Engineer: The target is a type II toxin-antitoxin system HicB family antitoxin from Bacillales.

Target sequence: MTILTYKGYTGVIDLDVDEGILHGEVVDLKDTITFQGETIPEMKKAFHDSVDDYLDFCASEGVQPEKPFSGNFMLRVGPRRHKFINKAALHSGESINVWASKKLMEAALDELEEVERHEKNDLEKV

Starting minibinder: SERRRVLSAIADLREVFRRDSAGYLDDIRNAPSDADRDQLISNFAHRVRYVARNLDKLFKRLAAA

Computed backbone of the complex, before any changes:
């Protein structure tokens, strides 16, 4: 998976090619913004252009662009995981929100570090 | 080719709009207050205008291809 960032928006490129065309979408606005191209450089440009176009359209309508990240979202973990998460948070002396937010961020940073390492290797290989 | 890219973009936009519209309409129907409903309607209307503008641009590109 290739992840792109621009002006606070995140784009994801689907690496499964459909008739020689790559497909991408903005994840937090993924239902509204899509972009296409035949190469990774084209996809990066298409992503940037699509975000800029969306922002320009919002401005022309006098509408604030949708904020991609409110800081709030809902997780349905089930009763068993909820119990374990609560126990871990109590053990650490933190609320579930504080404990879980910290753990989620740590996991996200670990995942993104591996993605960045992979992308750097691919570029240097060529 | 330009034609293939435009047709692909139209298909993506159509699918995203179709996929999400039923959810929006349900949210509007089930809104807990008139104020929430008005905001949801406004958000949906803006989304429809954005999609319509993009389809117009795509059809113009298709005609030129």
């Amino acid at each position: 998976m290739t992840i792109l960032t621009y002006k606070g928006y995140t784009g994801v490129i689907d690496l499964d090619v459909d008739e020689g065309i790559l497909h991408g979408e903005v994840v937090d606005l993924k239902d509204t913004i899509t972009f296409q191209g035949e190469t990774i450089p084209e996809m990066k440009k298409a992503f940037h252009d699509s975000v800029d176009d969306y922002l320009d359209f919002c401005a022309s309508e006098g509408v604030q662009p949708e904020k991609p990240f409110s800081g709030n979202f809902m997780l349905r973990v089930g009763p068993r995981r909820h119990k374990f998460i609560n126990k871990a948070a109590l053990h650490s002396g933190e609320s579930i929100n504080v404990w879980a937010s910290k753990k989620l961020m740590e996991a996200a940073l670990d995942e993104l570090e591996e993605v960045e390492r992979h992308e750097k290797n691919d570029l240097e290989k060529v | 080719s330009e034609r293939r890219r435009v047709l692909s973009a139209i298909a993506d936009l159509r699918e995203v709009f179709r996929r999400d519209s039923a959810g929006y309409l349900d949210d509007i129907r089930n809104a807990p207050s008139d104020a929430d409903r008005d905001q949801l309607i406004s958000n949906f209307a803006h989304r429809v205008r954005y999609v319509a503008r993009n389809l117009d641009k795509l059809f113009k590109r298709l005609a030129a291809a």

Analyst: All structures and outcomes here are computed predictions, with nothing measured in a lab.

Engineer: The binder's Asp12, in helix 1, hydrogen-bonds to the target's His23 and Gln36 and rests against His23 and Thr34. With Asp12Ser, would binding get stronger?

Analyst: No, it is predicted to weaken instead. The variant has no reliable pose, but serine may be too short to reach across these target strands.

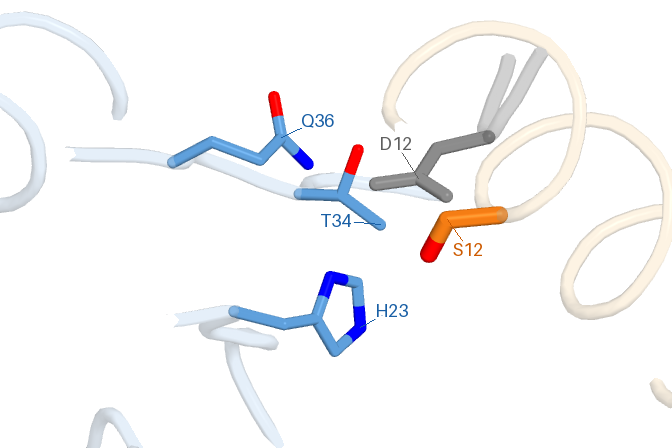
Asp12Ser beside target His23, Thr34 and Gln36, with the old side chain gray, the new one orange and target residues blue. Throughout, dashed lines are the polar contacts of just the one model drawn; the description keeps to bonds found in a majority of the models.

Engineer: The binder's Arg47, in helix 3, only grazes target Asp31 and Thr32. Is the Arg47Trp variant going to bind worse?

Analyst: Yes, far worse in the prediction, with no dependable placement. A bulky, rigid ring probably fits poorly beside this polar target loop.

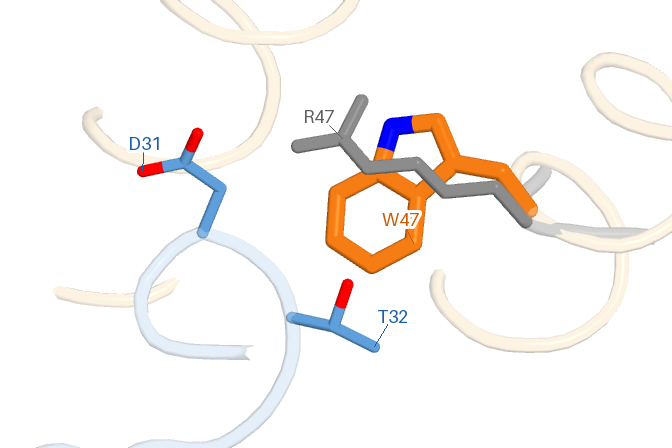
Arg47Trp laid onto the earlier pose, with target Asp31 and Thr32.

Engineer: Binder Arg49 forms a salt bridge with target Glu61. Does Arg49Pro improve binding?

Analyst: No, it makes predicted binding worse. The pose is uncertain, but proline cannot form that bridge and likely distorts helix 3.

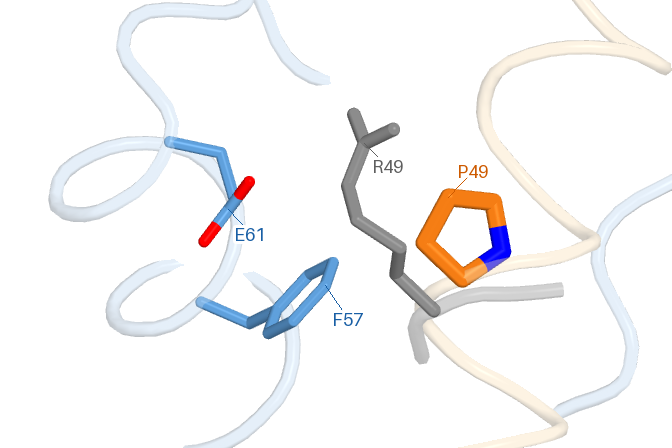
Arg49Pro with target Phe57 and Glu61.

Engineer: Binder Tyr50 lies against Tyr54 and Phe57 on the target's helix. Does Tyr50Ser help, hurt or do neither?

Analyst: It hurts badly in the model, leaving no trustworthy pose. Losing the ring presumably leaves those two aromatics without their packing partner.

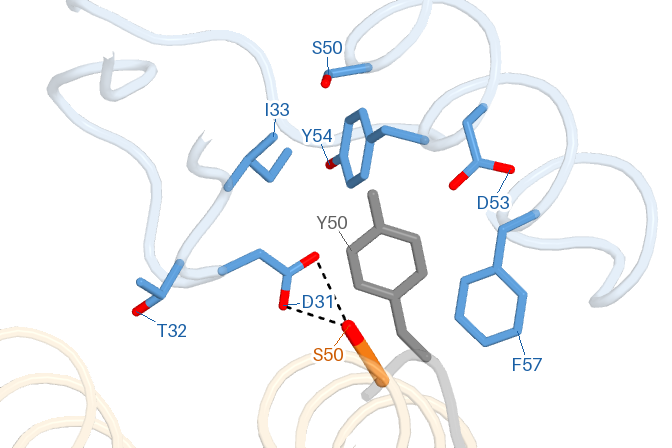
Tyr50Ser with target residues including Asp53, Tyr54 and Phe57.

Engineer: Back to binder Arg47 and its light contact with target Asp31 and Thr32. Would Arg47Phe hurt how the binder sticks?

Analyst: Yes, it's predicted to hurt greatly. No clear pose emerges, though the echo of tryptophan suggests aromatic bulk is unwelcome here. The starting sequence remains the working design.

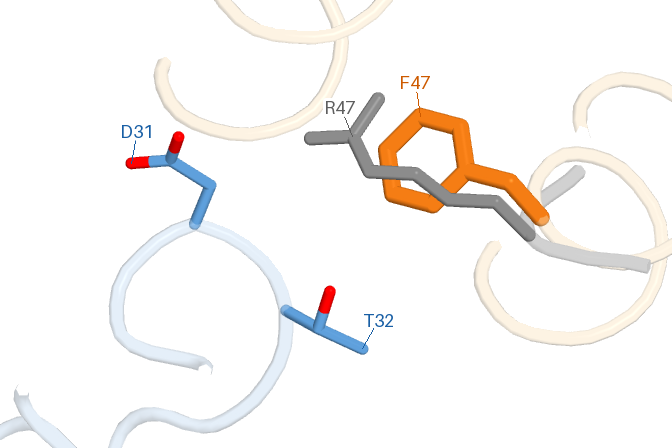
Arg47Phe overlaid on the earlier pose, with target Asp31 and Thr32.

Engineer: Binder Asp12 still meets target His23, Thr34 and Gln36. If the binder carried Asp12Gln, would binding get stronger?

Analyst: Yes, it is expected to, and Asp12Gln enters the working design. Gln12 keeps the packing against His23 and Thr34 and the hydrogen bond to Gln36, while trading the bond to His23 for one to the target's Gly24 backbone. An amide can donate hydrogen bonds as well as accept them, which may suit this strand. Elsewhere, binder Phe17 meets target Thr32 and binder Arg47 bridges to target Asp31, while binder Arg5 and Ser8 lose target Glu42 and Ile21, respectively.

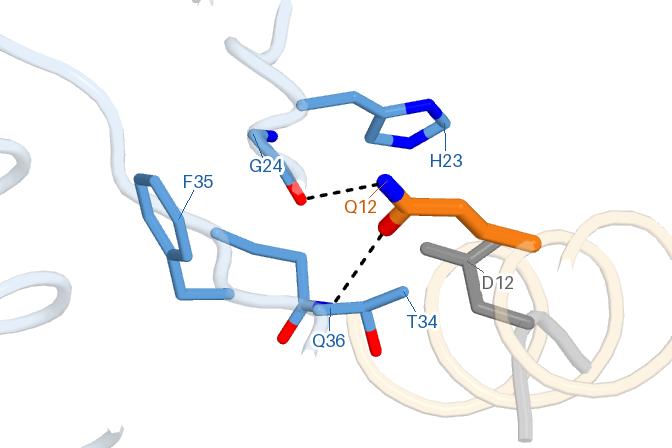
Asp12Gln with target His23, Gly24, Thr34 and Gln36.

Engineer: Binder Tyr50 now hydrogen-bonds to target Asp53 besides touching Tyr54 and Phe57. Is Tyr50Phe going to bind worse?

Analyst: No, about equally in the prediction, so tyrosine stays. Phenylalanine loses the hydrogen bond but keeps both aromatic contacts, suggesting the ring matters more than the hydroxyl.

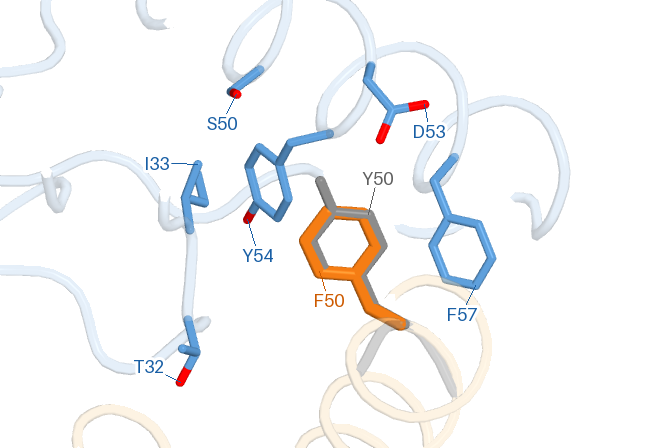
Tyr50Phe with target Asp53, Tyr54 and Phe57.

Engineer: Binder Asp20, in helix 1, hydrogen-bonds to target Thr32. Does Asp20Asn improve binding?

Analyst: Yes, predicted binding improves, and the mutation is kept. Asn20 retains that bond, adds others to the backbone of target Leu29 and Asp31, and leans on Lys30. The amide probably supplies the donor that backbone carbonyls need, while removing a negative charge near Asp31. Binder Arg5 also gains contact with target Ile21.

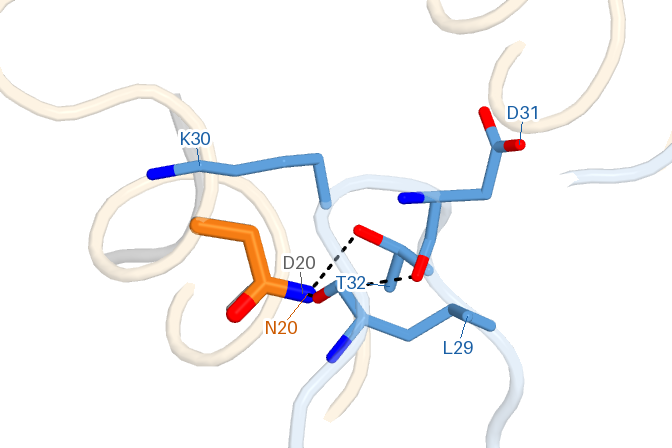
Asp20Asn with target Leu29, Lys30, Asp31 and Thr32.

Engineer: Binder His46, in helix 3, sits among target Phe57, Cys58, Glu61 and Val63, hydrogen-bonding to Glu61. How does His46Phe rate: helpful, harmful or neutral?

Analyst: Helpful, by the prediction, and it joins the working design. Phe46 gives up the hydrogen bond, keeps those neighbours and also reaches target Asp31 and Tyr54. The larger, nonpolar ring likely fills this mostly hydrophobic patch better.

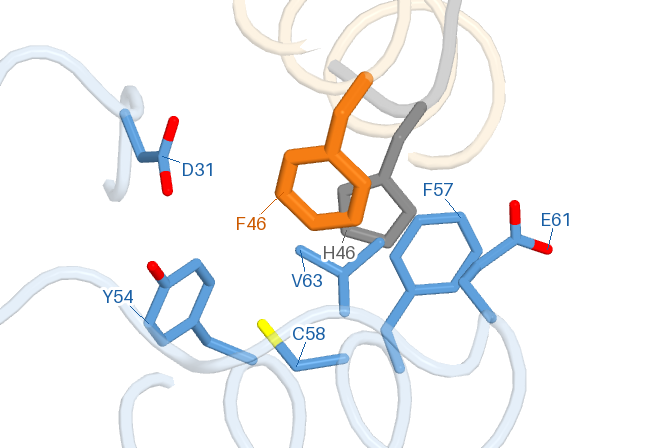
His46Phe with target Asp31, Tyr54, Phe57, Cys58, Glu61 and Val63.

Engineer: Binder Asp27, in helix 2, holds target Arg76 through a salt bridge and a backbone hydrogen bond. Would Asp27Glu hurt?

Analyst: No, the model shows no real effect, and aspartate stays. Glu27 loses Arg76 and only brushes target Lys30, so that link may contribute little.

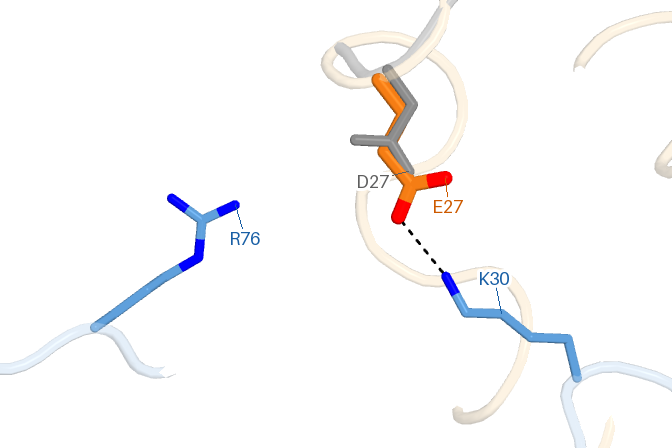
Asp27Glu with target Lys30 and Arg76.

Engineer: Binder Arg4, early in helix 1, now hardly reaches target Glu19. Would Arg4Leu make binding stronger?

Analyst: No, computed binding stays about the same, so it isn't kept. Leu4 merely skims target Glu19 and Ile21, probably too peripheral to bury much surface.

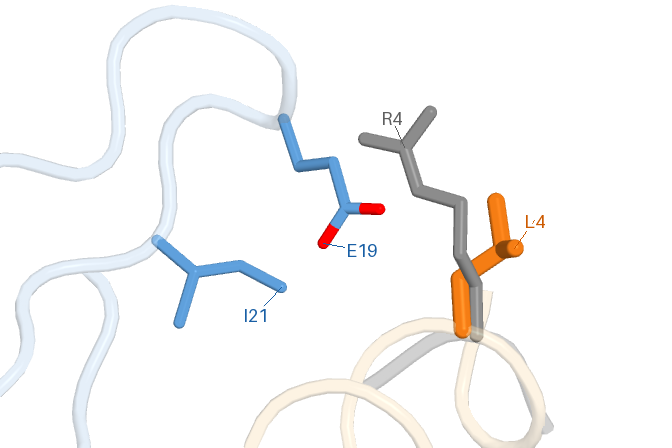
Arg4Leu with target Glu19 and Ile21.

Engineer: Binder Arg47 now rests against target Lys30 and Asp31, forming a salt bridge with the latter. Is Arg47Asp going to bind worse?

Analyst: No, about equally as modelled, and arginine stays. Asp47 puts a like charge beside Asp31, but contacts both it and target Thr32, hydrogen-bonding to Thr32's side chain and backbone. Binder Asn20 gains a bond to Lys30's backbone, binder Tyr24 engages Lys30 and Asp31, and binder Phe17 loses Thr32. The new contacts may offset the repulsion.

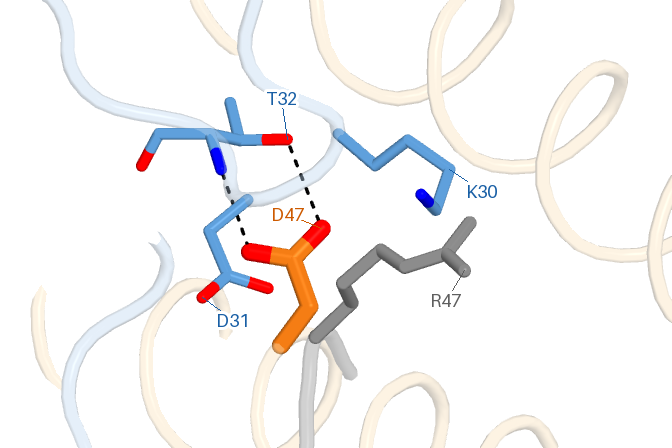
Arg47Asp with target Lys30, Asp31 and Thr32.

Engineer: Binder Gln12 touches target His23 and Thr34 and bonds to Gln36 and the Gly24 backbone. Does Gln12Lys improve binding?

Analyst: No, it's predicted to be roughly neutral and isn't adopted. Lys12 keeps the packing and replaces the hydrogen bonds with salt bridges to target Asp14 and Glu25, apparently an even trade.

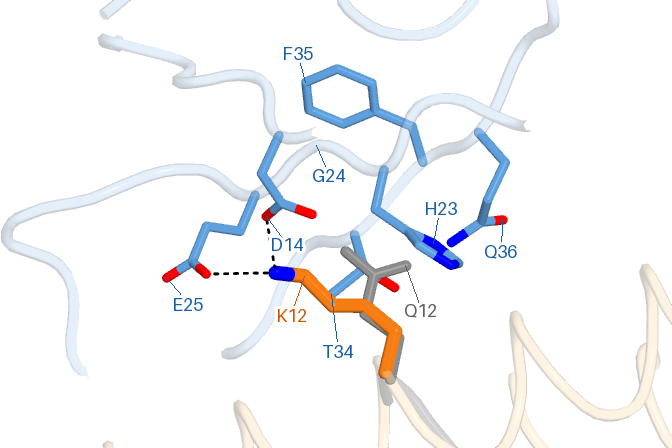
Gln12Lys with target Asp14, His23, Glu25 and Thr34.

Engineer: From that same Gln12, with the same contacts, rate Gln12Asn: helps, hurts or neutral?

Analyst: Neutral in the model, so glutamine stays. Asn12 loses target Thr34 and Gln36 but keeps His23 and the Gly24 backbone bond, which may be the more useful part of the amide's role. Binder Tyr50 also gains a bond to target Tyr54's backbone.

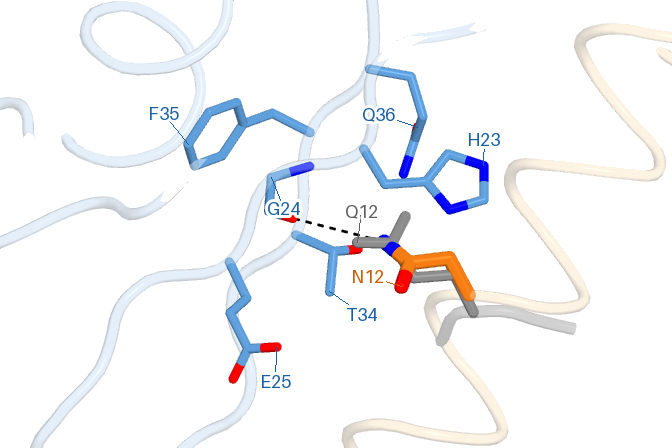
Gln12Asn with target His23, Gly24, Thr34 and Gln36.

Engineer: This round revisits binder Tyr50, still contacting target Asp53, Tyr54 and Phe57. With Asn20 and Phe46 now in the binder, would Tyr50Phe hurt?

Analyst: No, no real effect is predicted, and tyrosine remains. Again the aromatic packing survives, and the hydrogen bond to Asp53 seems dispensable.

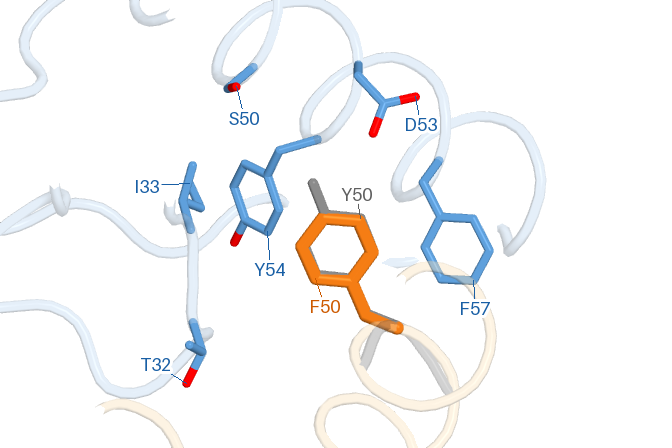
Tyr50Phe beside target Asp53, Tyr54 and Phe57.

Engineer: Binder Arg5 lies against target Ile21 and forms a salt bridge with Glu38. With Arg5Phe, would binding get stronger?

Analyst: No, it is expected to stay about the same, so arginine is retained. Phe5 contacts target Ile21, Gln36 and Gly37, and binder Arg4 bonds to target Glu19's backbone. These gains may balance the lost bridge.

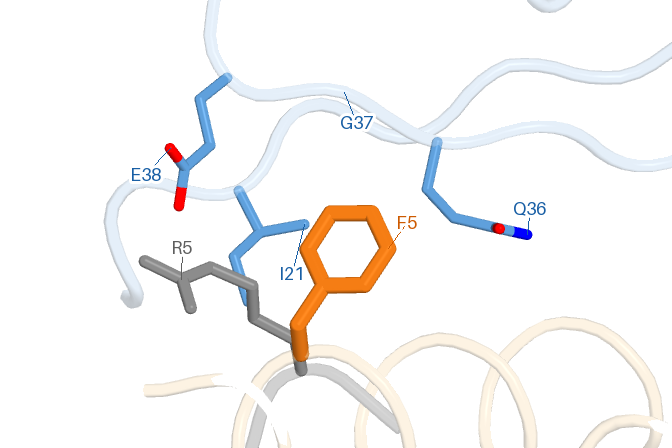
Arg5Phe with target Ile21, Gln36, Gly37 and Glu38.

Engineer: Pro32, in a binder loop, has no lasting contact with the target. Does Pro32Ala improve binding?

Analyst: No, the prediction is roughly neutral, and proline stays. Alanine makes no consistent contact either, which probably explains it.

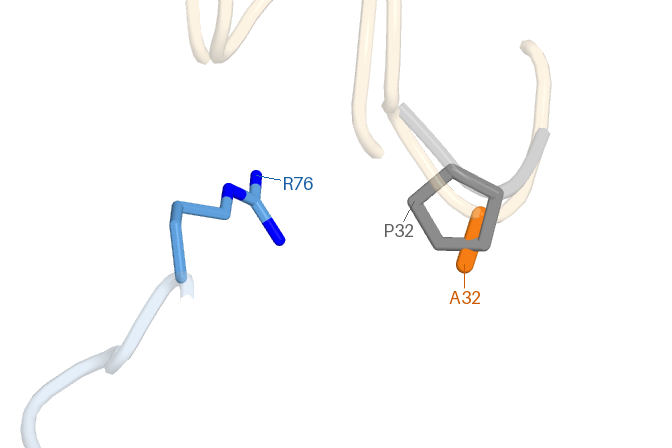
Pro32Ala with target Arg76.

Engineer: Which design comes out best overall?

Analyst: The one carrying Asp12Gln, Asp20Asn and His46Phe. It is predicted to bind far better than the start, with a confidently modelled interface.

Final sequence: SERRRVLSAIAQLREVFRRNSAGYLDDIRNAPSDADRDQLISNFAFRVRYVARNLDKLFKRLAAA

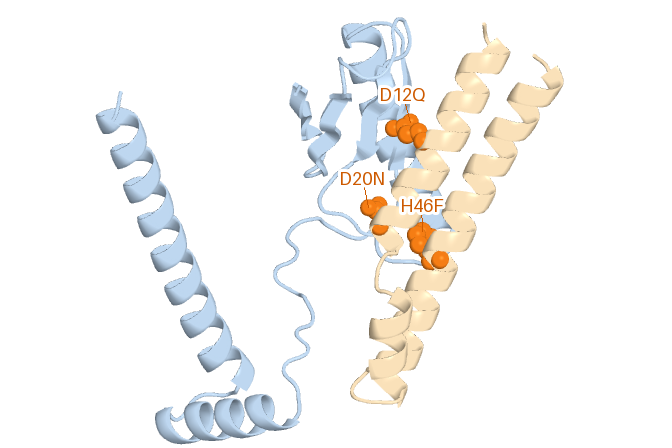
The final complex, with the target pale blue, the binder pale orange and side chains that differ from the start as orange spheres.

Engineer: What does this target want from a binder?

Analyst: The predictions favor aromatic rings on binder helix 3 against target Tyr54 and Phe57: phenylalanine at 46, and tyrosine or phenylalanine at 50. Beside them, binder Arg49 and Arg53 pair with target Glu61 and Asp53.

On helix 1, they favor amides that reach the target's backbone: asparagine at 20 for the loop from Leu29 to Thr32, and glutamine at 12 for Gly24. Asparagine serves about as well at 12, as does lysine, which finds nearby acids instead. The mutations tried at binder positions 4, 5, 27 and 32 make little difference.

They argue against serine at 12 or 50, proline at 49, and aromatic bulk at 47, where arginine and aspartate fare alike. Those setbacks all come from the starting design, and without reliable poses their causes remain inferences.